Mutations in a nanobody against a Luteibacter antitoxin domain

A lone tryptophan marks the binding site on this target, the antitoxin Xre/MbcA/ParS-like toxin-binding domain-containing protein of Luteibacter yeojuensis. Around it lie aliphatic side chains from neighbouring helices and a charged rim. All structures and outcomes here were computed by prediction, and none was measured in an assay.

Target sequence: MDMLAVLDQASRIDPDRGRVYRWYADDPIAGLGDRTAADLVRAGETSRLLALLREIEAAERSARHVRGK

Starting nanobody sequence: QVQLQESGGGLVQAGGSLRLSCAASGSIAYFGVMGWYRQAPGKEREFVAGINRNGDTNYADSVKGRFTISRDNAKNTVYLQMNSLKPEDTAVYYCAVANIFYTGAGELDESDYAYWGQGTQVTVSS

Backbone model:
């Protein structure tokens, strides 16, 4: 299910399920037409959203590795 | 990838003002909270101000009422207006950003900011 796939991928970055769900439902994503994650899923753009989340996860892992040692 | 460029630092007399800018390049979708930290010589880096995408702000007690953080989402730029500057404000000022899941400007640890600028020097003379 597309919503669950997005929430699962987002939880790899932020384990707080409440914060992730609020982001999914309520927070516009700048650069993507100020649409929420839920809007993108409804518009059939789930793959685009998942790719973004994987990019964020990869960037966060890389930044943390450099900064943390 | 995300790159941050600070500008606006310099030398100013006590009581004066400076406006720092931090321009971000890369995917805007990474920017949930943008903030400013500073590090004075011989001290640990400390939080100054943060702002989320909705414009909600948080400030360190030492700068409340004197500093104002603002954000221009169309330009991917965060600003720090510094008024009534004191010698103890002398530091290197760093811009930092956290990803789109971070929404509480006052709830982040320094480690939650994934991307940092190289810093701009602010020197306040007596």

Residues are numbered sequentially along each chain, without an antibody numbering scheme. At the start, the nanobody's CDR3 set I100 against target W23 and I56, and F101 against target A10, I13, D14 and W23. In CDR1, Y30 met target E55 and I56. Every mutation was in the nanobody. Each variant was built on and compared with the reference, the best design up to that point, and its mutations were kept only if it became the new reference.

1. R53K changed a CDR2 arginine that grazed target D27 and P28. With this mutation, predicted binding was comparable to the reference. The lysine formed a salt bridge with target D27, while binder N99 lost its packing against target E60. An exposed ion pair competes with water, which may explain the lack of benefit.

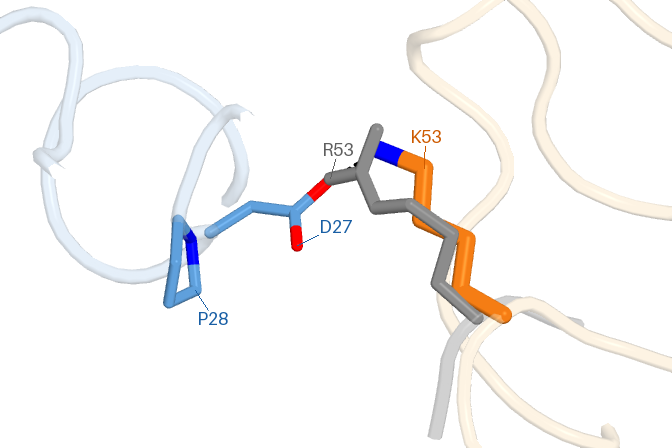
R53K beside target D27 and P28, with the old side chain in gray, the new one in orange and target residues in blue. Only one of the repeated predictions is pictured each time, with dashes for its possible hydrogen bonds; the description keeps to bonds found in a majority of the models.

2. N99Y/Y113T altered CDR3, where N99 hydrogen-bonded to target E60 and Y113 made a backbone hydrogen bond to target R67. The variant underperformed the reference in predicted binding and could not be placed reliably on the target. A tyrosine may have been too bulky at 99, though either mutation could have been responsible.

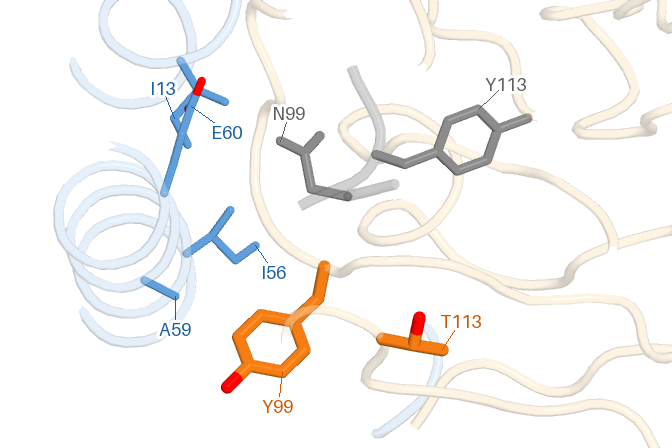
N99Y/Y113T with target I13, I56, A59 and E60.

3. I28G/F101V shortened CDR1's I28, which rested on target A30, and CDR3's F101, which lay against target A10, I13, D14 and W23. The pair reduced predicted binding and left the docking uncertain. Valine probably could not cover the largely nonpolar patch under the phenyl ring, but the two effects were not separated.

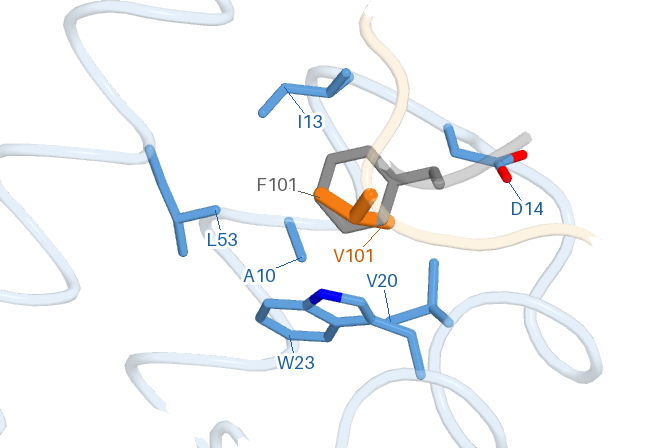
F101V among target A10, I13, D14, V20, W23 and L53.

4. F101D/Y115H replaced the same phenylalanine and a CDR3 tyrosine that leaned on target A59. With both made, binding was expected to be poorer, and no trustworthy complex emerged. Aspartate would bring a charge onto nonpolar surface next to the like-charged target D14, a plausible cost whatever the histidine did.

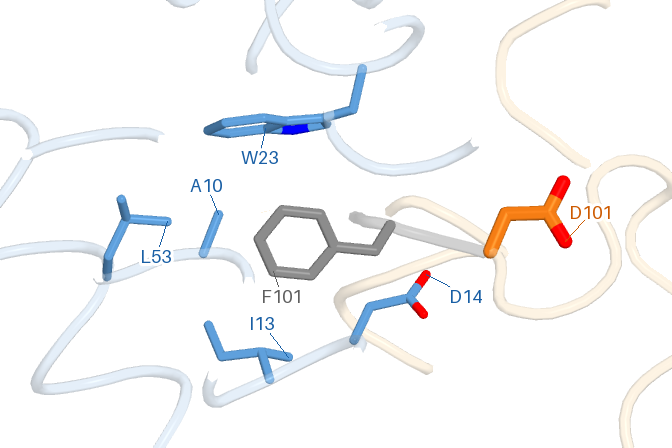
F101D among target A10, I13, D14, W23 and L53.

5. R53Y/N99V removed the arginine near target D27 and P28 and the asparagine bonded to target E60. Modelled binding fell short of the reference, with no dependable binding position. Valine's side chain cannot hydrogen-bond, but the tyrosine might equally have fitted badly.

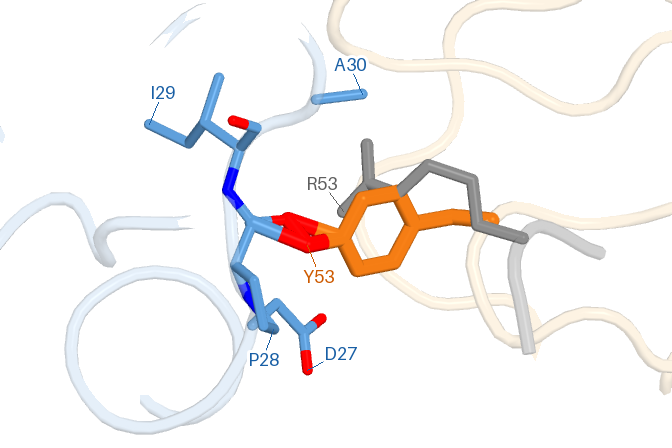
R53Y beside target D27, P28, I29 and A30.

6. N54R/T103S changed CDR2's N54, which had no lasting target contact, and CDR3's T103, which brushed target D27. The pair left predicted binding about the same. R54 formed a salt bridge with target D27, and S103 remained marginal. Binder N99's packing on target E60 and Y113's bond to target R67 disappeared, perhaps offsetting the gain.

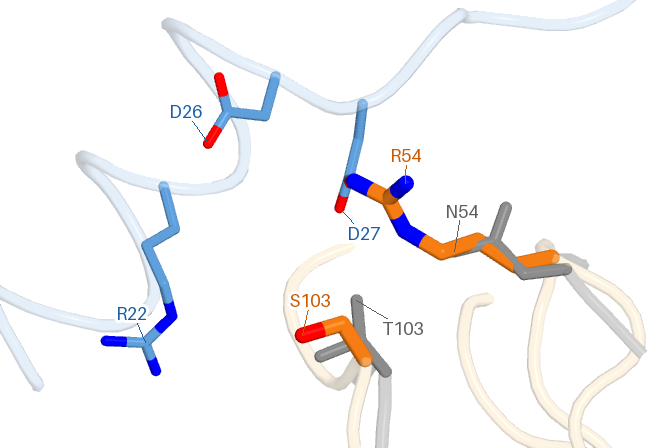
N54R/T103S near target R22, D26 and D27.

7. Y102R/A114V changed two CDR3 residues: Y102 had no steady partner, and A114 skimmed target E60, A63 and R67. With these mutations, predicted binding was better, and the variant became the reference. R102 formed a salt bridge with target D14 and lay along target R19 despite their like charges. V114 pressed against target E60 and R64, while N99 lost its bond to E60. Either new side chain could have helped by extending the contact surface.

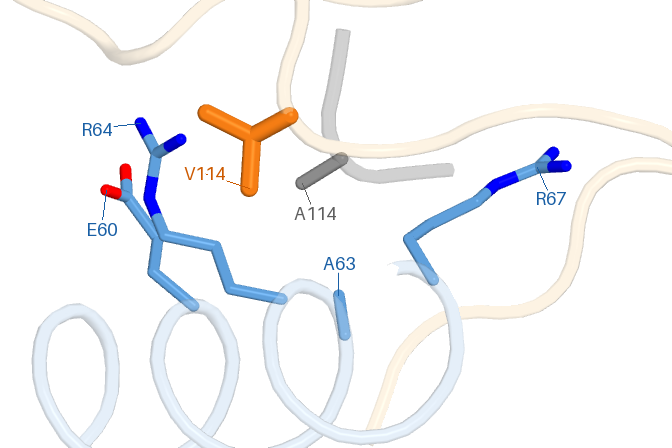
A114V beside target E60, A63, R64 and R67.

8. R102I/T103S replaced the arginine that engaged target D14 and R19, and the threonine at the edge of target D27. The variant underperformed the reference in computed binding. Isoleucine still touched target R19 but could form no salt bridge, and S103 stayed peripheral. Since T103S had been part of a neutral pair in variant 6, losing the arginine was the likelier cause.

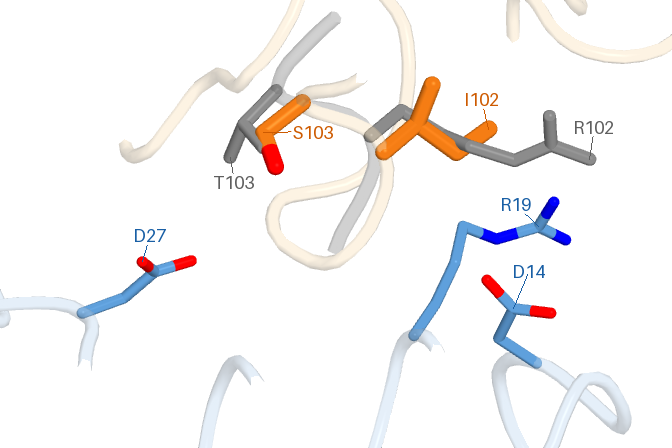
R102I/T103S with target D14, R19 and D27.

9. I28A/I100W changed I28, which by now lay against target E55 and I56, and I100, which contacted target W23 and I56. The pair sharply reduced predicted binding, and no reliable arrangement was found. An indole may have been too large for the space the isoleucine filled, although the alanine's share was unknown.

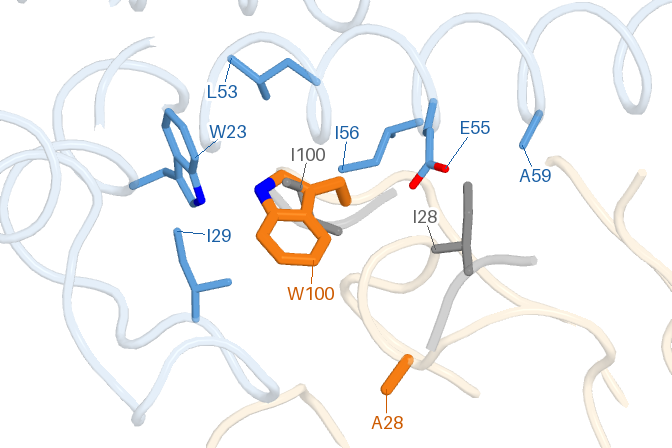
I28A/I100W with target W23, I29, L53, E55, I56 and A59.

10. I28G alone removed the CDR1 side chain lying against target E55 and I56. With this mutation, predicted binding was far better, and the variant became the reference. Glycine only skirted that helix, but CDR3 gained contacts: a backbone hydrogen bond from F101 to target R22, packing of T103 against R22, and a bond from Y115 to the backbone of target E60. R102 lost its salt bridge to target D14. Less bulk or a freer backbone probably let the nanobody settle differently. The result also pointed to F101V as the liability in variant 3, though the background differed.

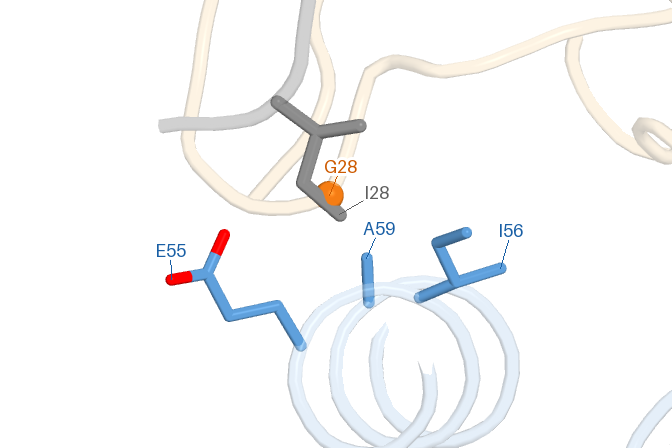
I28G beside target E55, I56 and A59.

11. G28S/N99K changed the glycine skirting target E55, I56 and A59, and N99, which now hydrogen-bonded to target D14. The variant fell far below the reference in predicted binding and had no credible docked structure. Lysine might have suited the nearby acids in charge yet been too long, or serine might have undone the benefit of glycine.

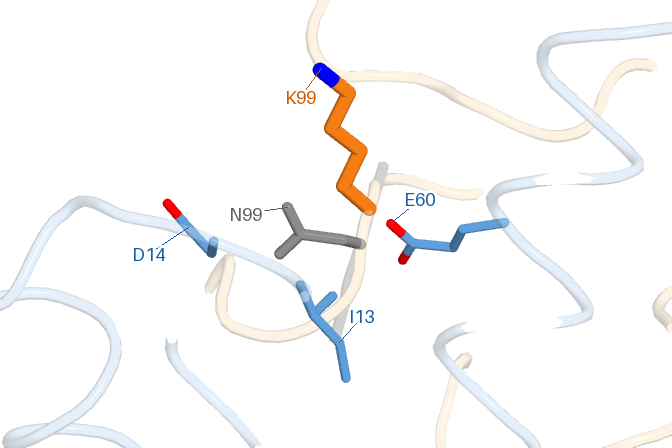
N99K near target I13, D14 and E60.

12. N99L/F101G replaced the asparagine bonded to target D14 and the phenylalanine covering target A10, I13, D14, V20 and W23. Together they greatly reduced modelled binding, leaving the complex undefined. Glycine would leave the nonpolar patch bare, and leucine would offer D14 no polar partner.

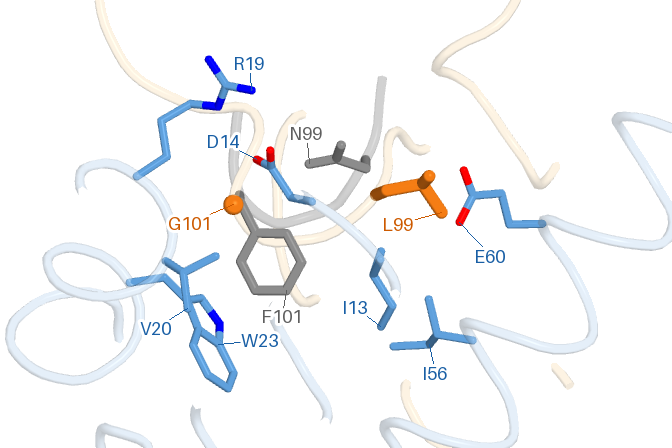
N99L/F101G with target I13, D14, R19, V20, W23, I56 and E60.

13. N99D/F101S put different side chains in place of the same two residues, at target D14 and the W23 patch. With both made, binding was expected to be far poorer, and again no placement was reliable. Aspartate would face the acidic target D14 and E60, while serine is too small and polar to stand in for a phenyl ring. Both may have contributed.

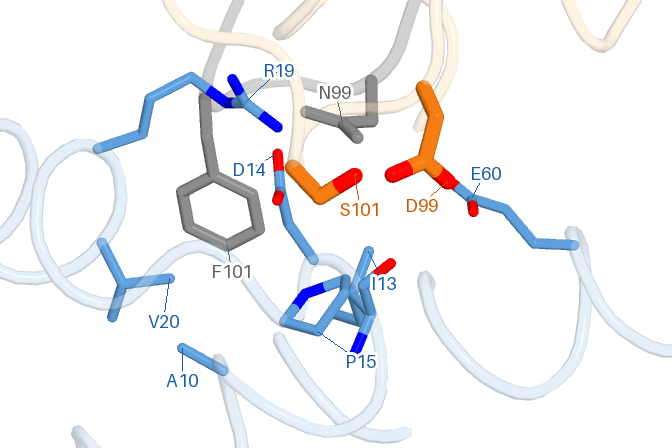
N99D/F101S laid onto the earlier design's pose, with target A10, I13, D14, P15, R19, V20 and E60.

14. R53T/N54R changed CDR2, where R53 now hydrogen-bonded to the backbone of target P28 and N54 had no regular partner. The variant outperformed the reference in predicted binding and replaced it. T53 only grazed target P28 and A30, while R54 bonded to the backbone of target D26 and formed a salt bridge with D27. Binder T103 also bonded to D27, and F101 reached target R19 and L53. Arginine suits this acidic stretch, but the same bridge had brought no net gain in variant 6, so T53 or the changed background probably mattered too.

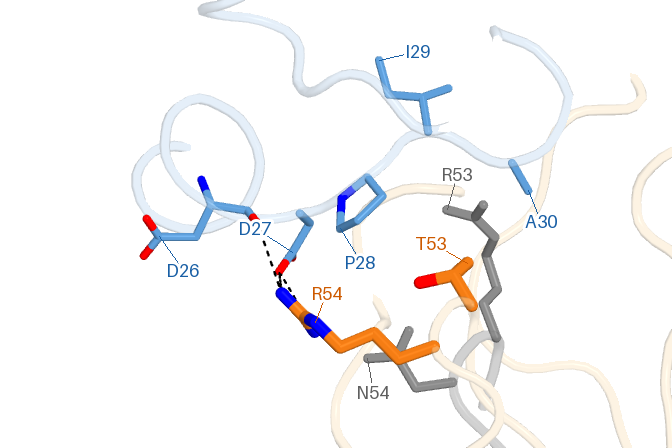
R53T/N54R beside target D26, D27, P28, I29 and A30.

15. F31T replaced a CDR1 phenylalanine that made only glancing contact with target A30. This mutation greatly reduced predicted binding. Threonine touched A30 just as lightly, so the local contacts did not explain the loss. Elsewhere, binder N99 lost its bond to target D14, and F101 its contact with target V20. The ring may have been bracing the binding loops.

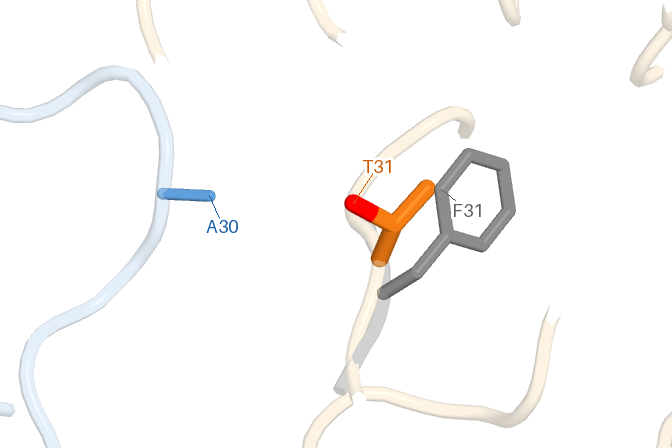
F31T beside target A30.

16. R102Y restored the original tyrosine in place of the arginine lying along target R19. With this reversion, computed binding was poorer, even though tyrosine kept the packing, hydrogen-bonded to R19 and removed a like-charge pairing. The reference already lacked the salt bridge to target D14, so local contacts gave no explanation. Binder T103's bond to target R22 and Y115's contact with target A59 were lost, hinting at a wider shift.

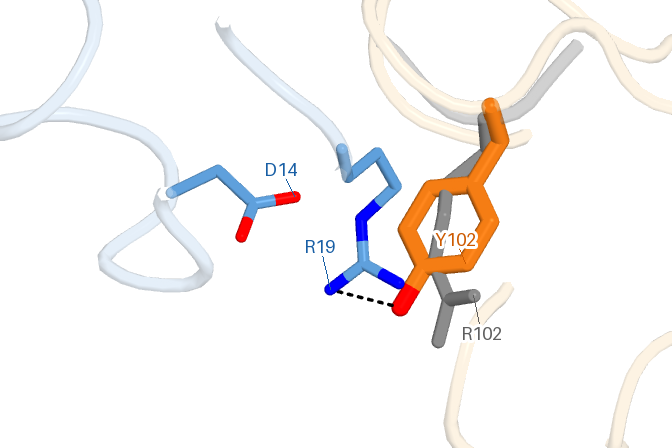
R102Y with target D14 and R19.

17. R54E/Y115K changed the arginine bound to target D26 and D27, and the tyrosine that lay on target A59, E60 and A63 and bonded to the backbone there. The variant underperformed the reference in predicted binding. E54 merely brushed target P28, and K115 found no stable partner. Charge repulsion from the aspartates and loss of the ring on the helix were both plausible causes.

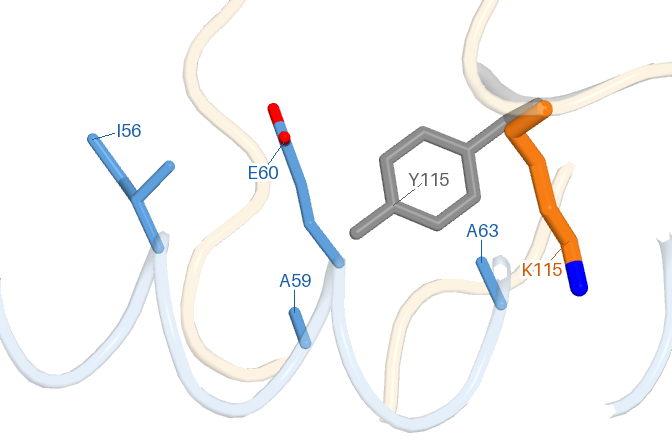
Y115K near target I56, A59, E60 and A63.

18. T103S/A105V changed CDR3's T103, which hydrogen-bonded to target R22 and D27, and A105, which had no consistent target contact. The pair boosted predicted binding and became the reference. S103 kept only the bond to D27, and V105 stayed clear of the target. Elsewhere, binder T53 bonded to the backbone of target P28, framework N73 bonded to target D34, and I100 packed against target W23, while N99 let go of target D14. The benefit was probably indirect and could not be assigned to either mutation.

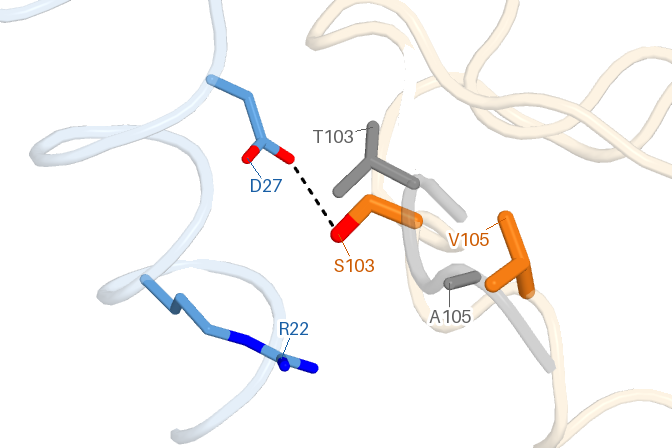
T103S/A105V with target R22 and D27.

19. N99T/S103H replaced N99, now only lightly touching target D14 and E60, and the serine bonded to target D27. With both made, binding was expected to be far poorer. T99 hydrogen-bonded to target E60, while H103 lay against target R22 and D27 without the serine's bond. Histidine may have crowded that edge, or the branched threonine may have distorted the loop.

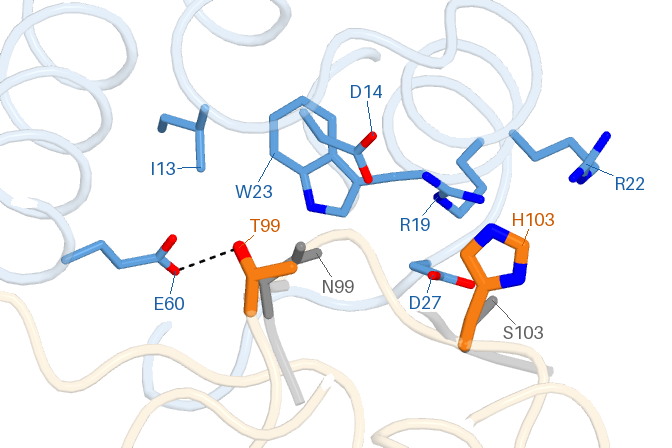
N99T/S103H with target I13, D14, R19, R22, W23, D27 and E60.

The best design overall was variant 18, carrying I28G/R53T/N54R/Y102R/T103S/A105V/A114V. Its predicted binding was far better than that of the starting nanobody, and its interface was modelled with confidence.

Final sequence: QVQLQESGGGLVQAGGSLRLSCAASGSGAYFGVMGWYRQAPGKEREFVAGINTRGDTNYADSVKGRFTISRDNAKNTVYLQMNSLKPEDTAVYYCAVANIFRSGVGELDESDYVYWGQGTQVTVSS

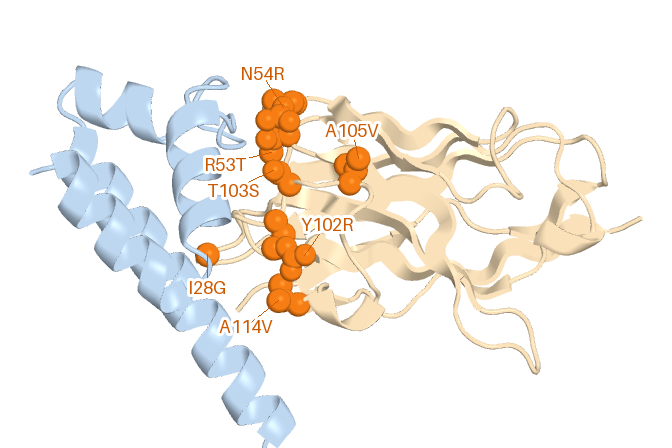
The final complex, with the target in pale blue, the binder in pale orange and side chains that differ from the start as orange spheres.

The predictions favored a nonpolar centre on target W23: a phenyl ring at binder position 101, reaching target A10, I13 and V20, and an isoleucine at 100, reaching target I56. Binder Y30 extended this cover to target L52 and I56, and Y115 supplied a ring and a hydroxyl along target A59 to A63. At the rim, the favored design met target D27 with arginine at 54 and a small hydroxyl side chain at 103, and bonded T53 to the backbone of target P28. Single mutations gave the clearest preferences: glycine over isoleucine at 28, phenylalanine over threonine at 31, and arginine over tyrosine at 102.

The predictions argued against small or polar residues at 101, tryptophan at 100, an acid at 54, lysine at 115 and every replacement tried for N99, although each was tested only alongside another mutation. An added salt bridge did not by itself ensure better predicted binding, and residues with little direct contact could matter greatly.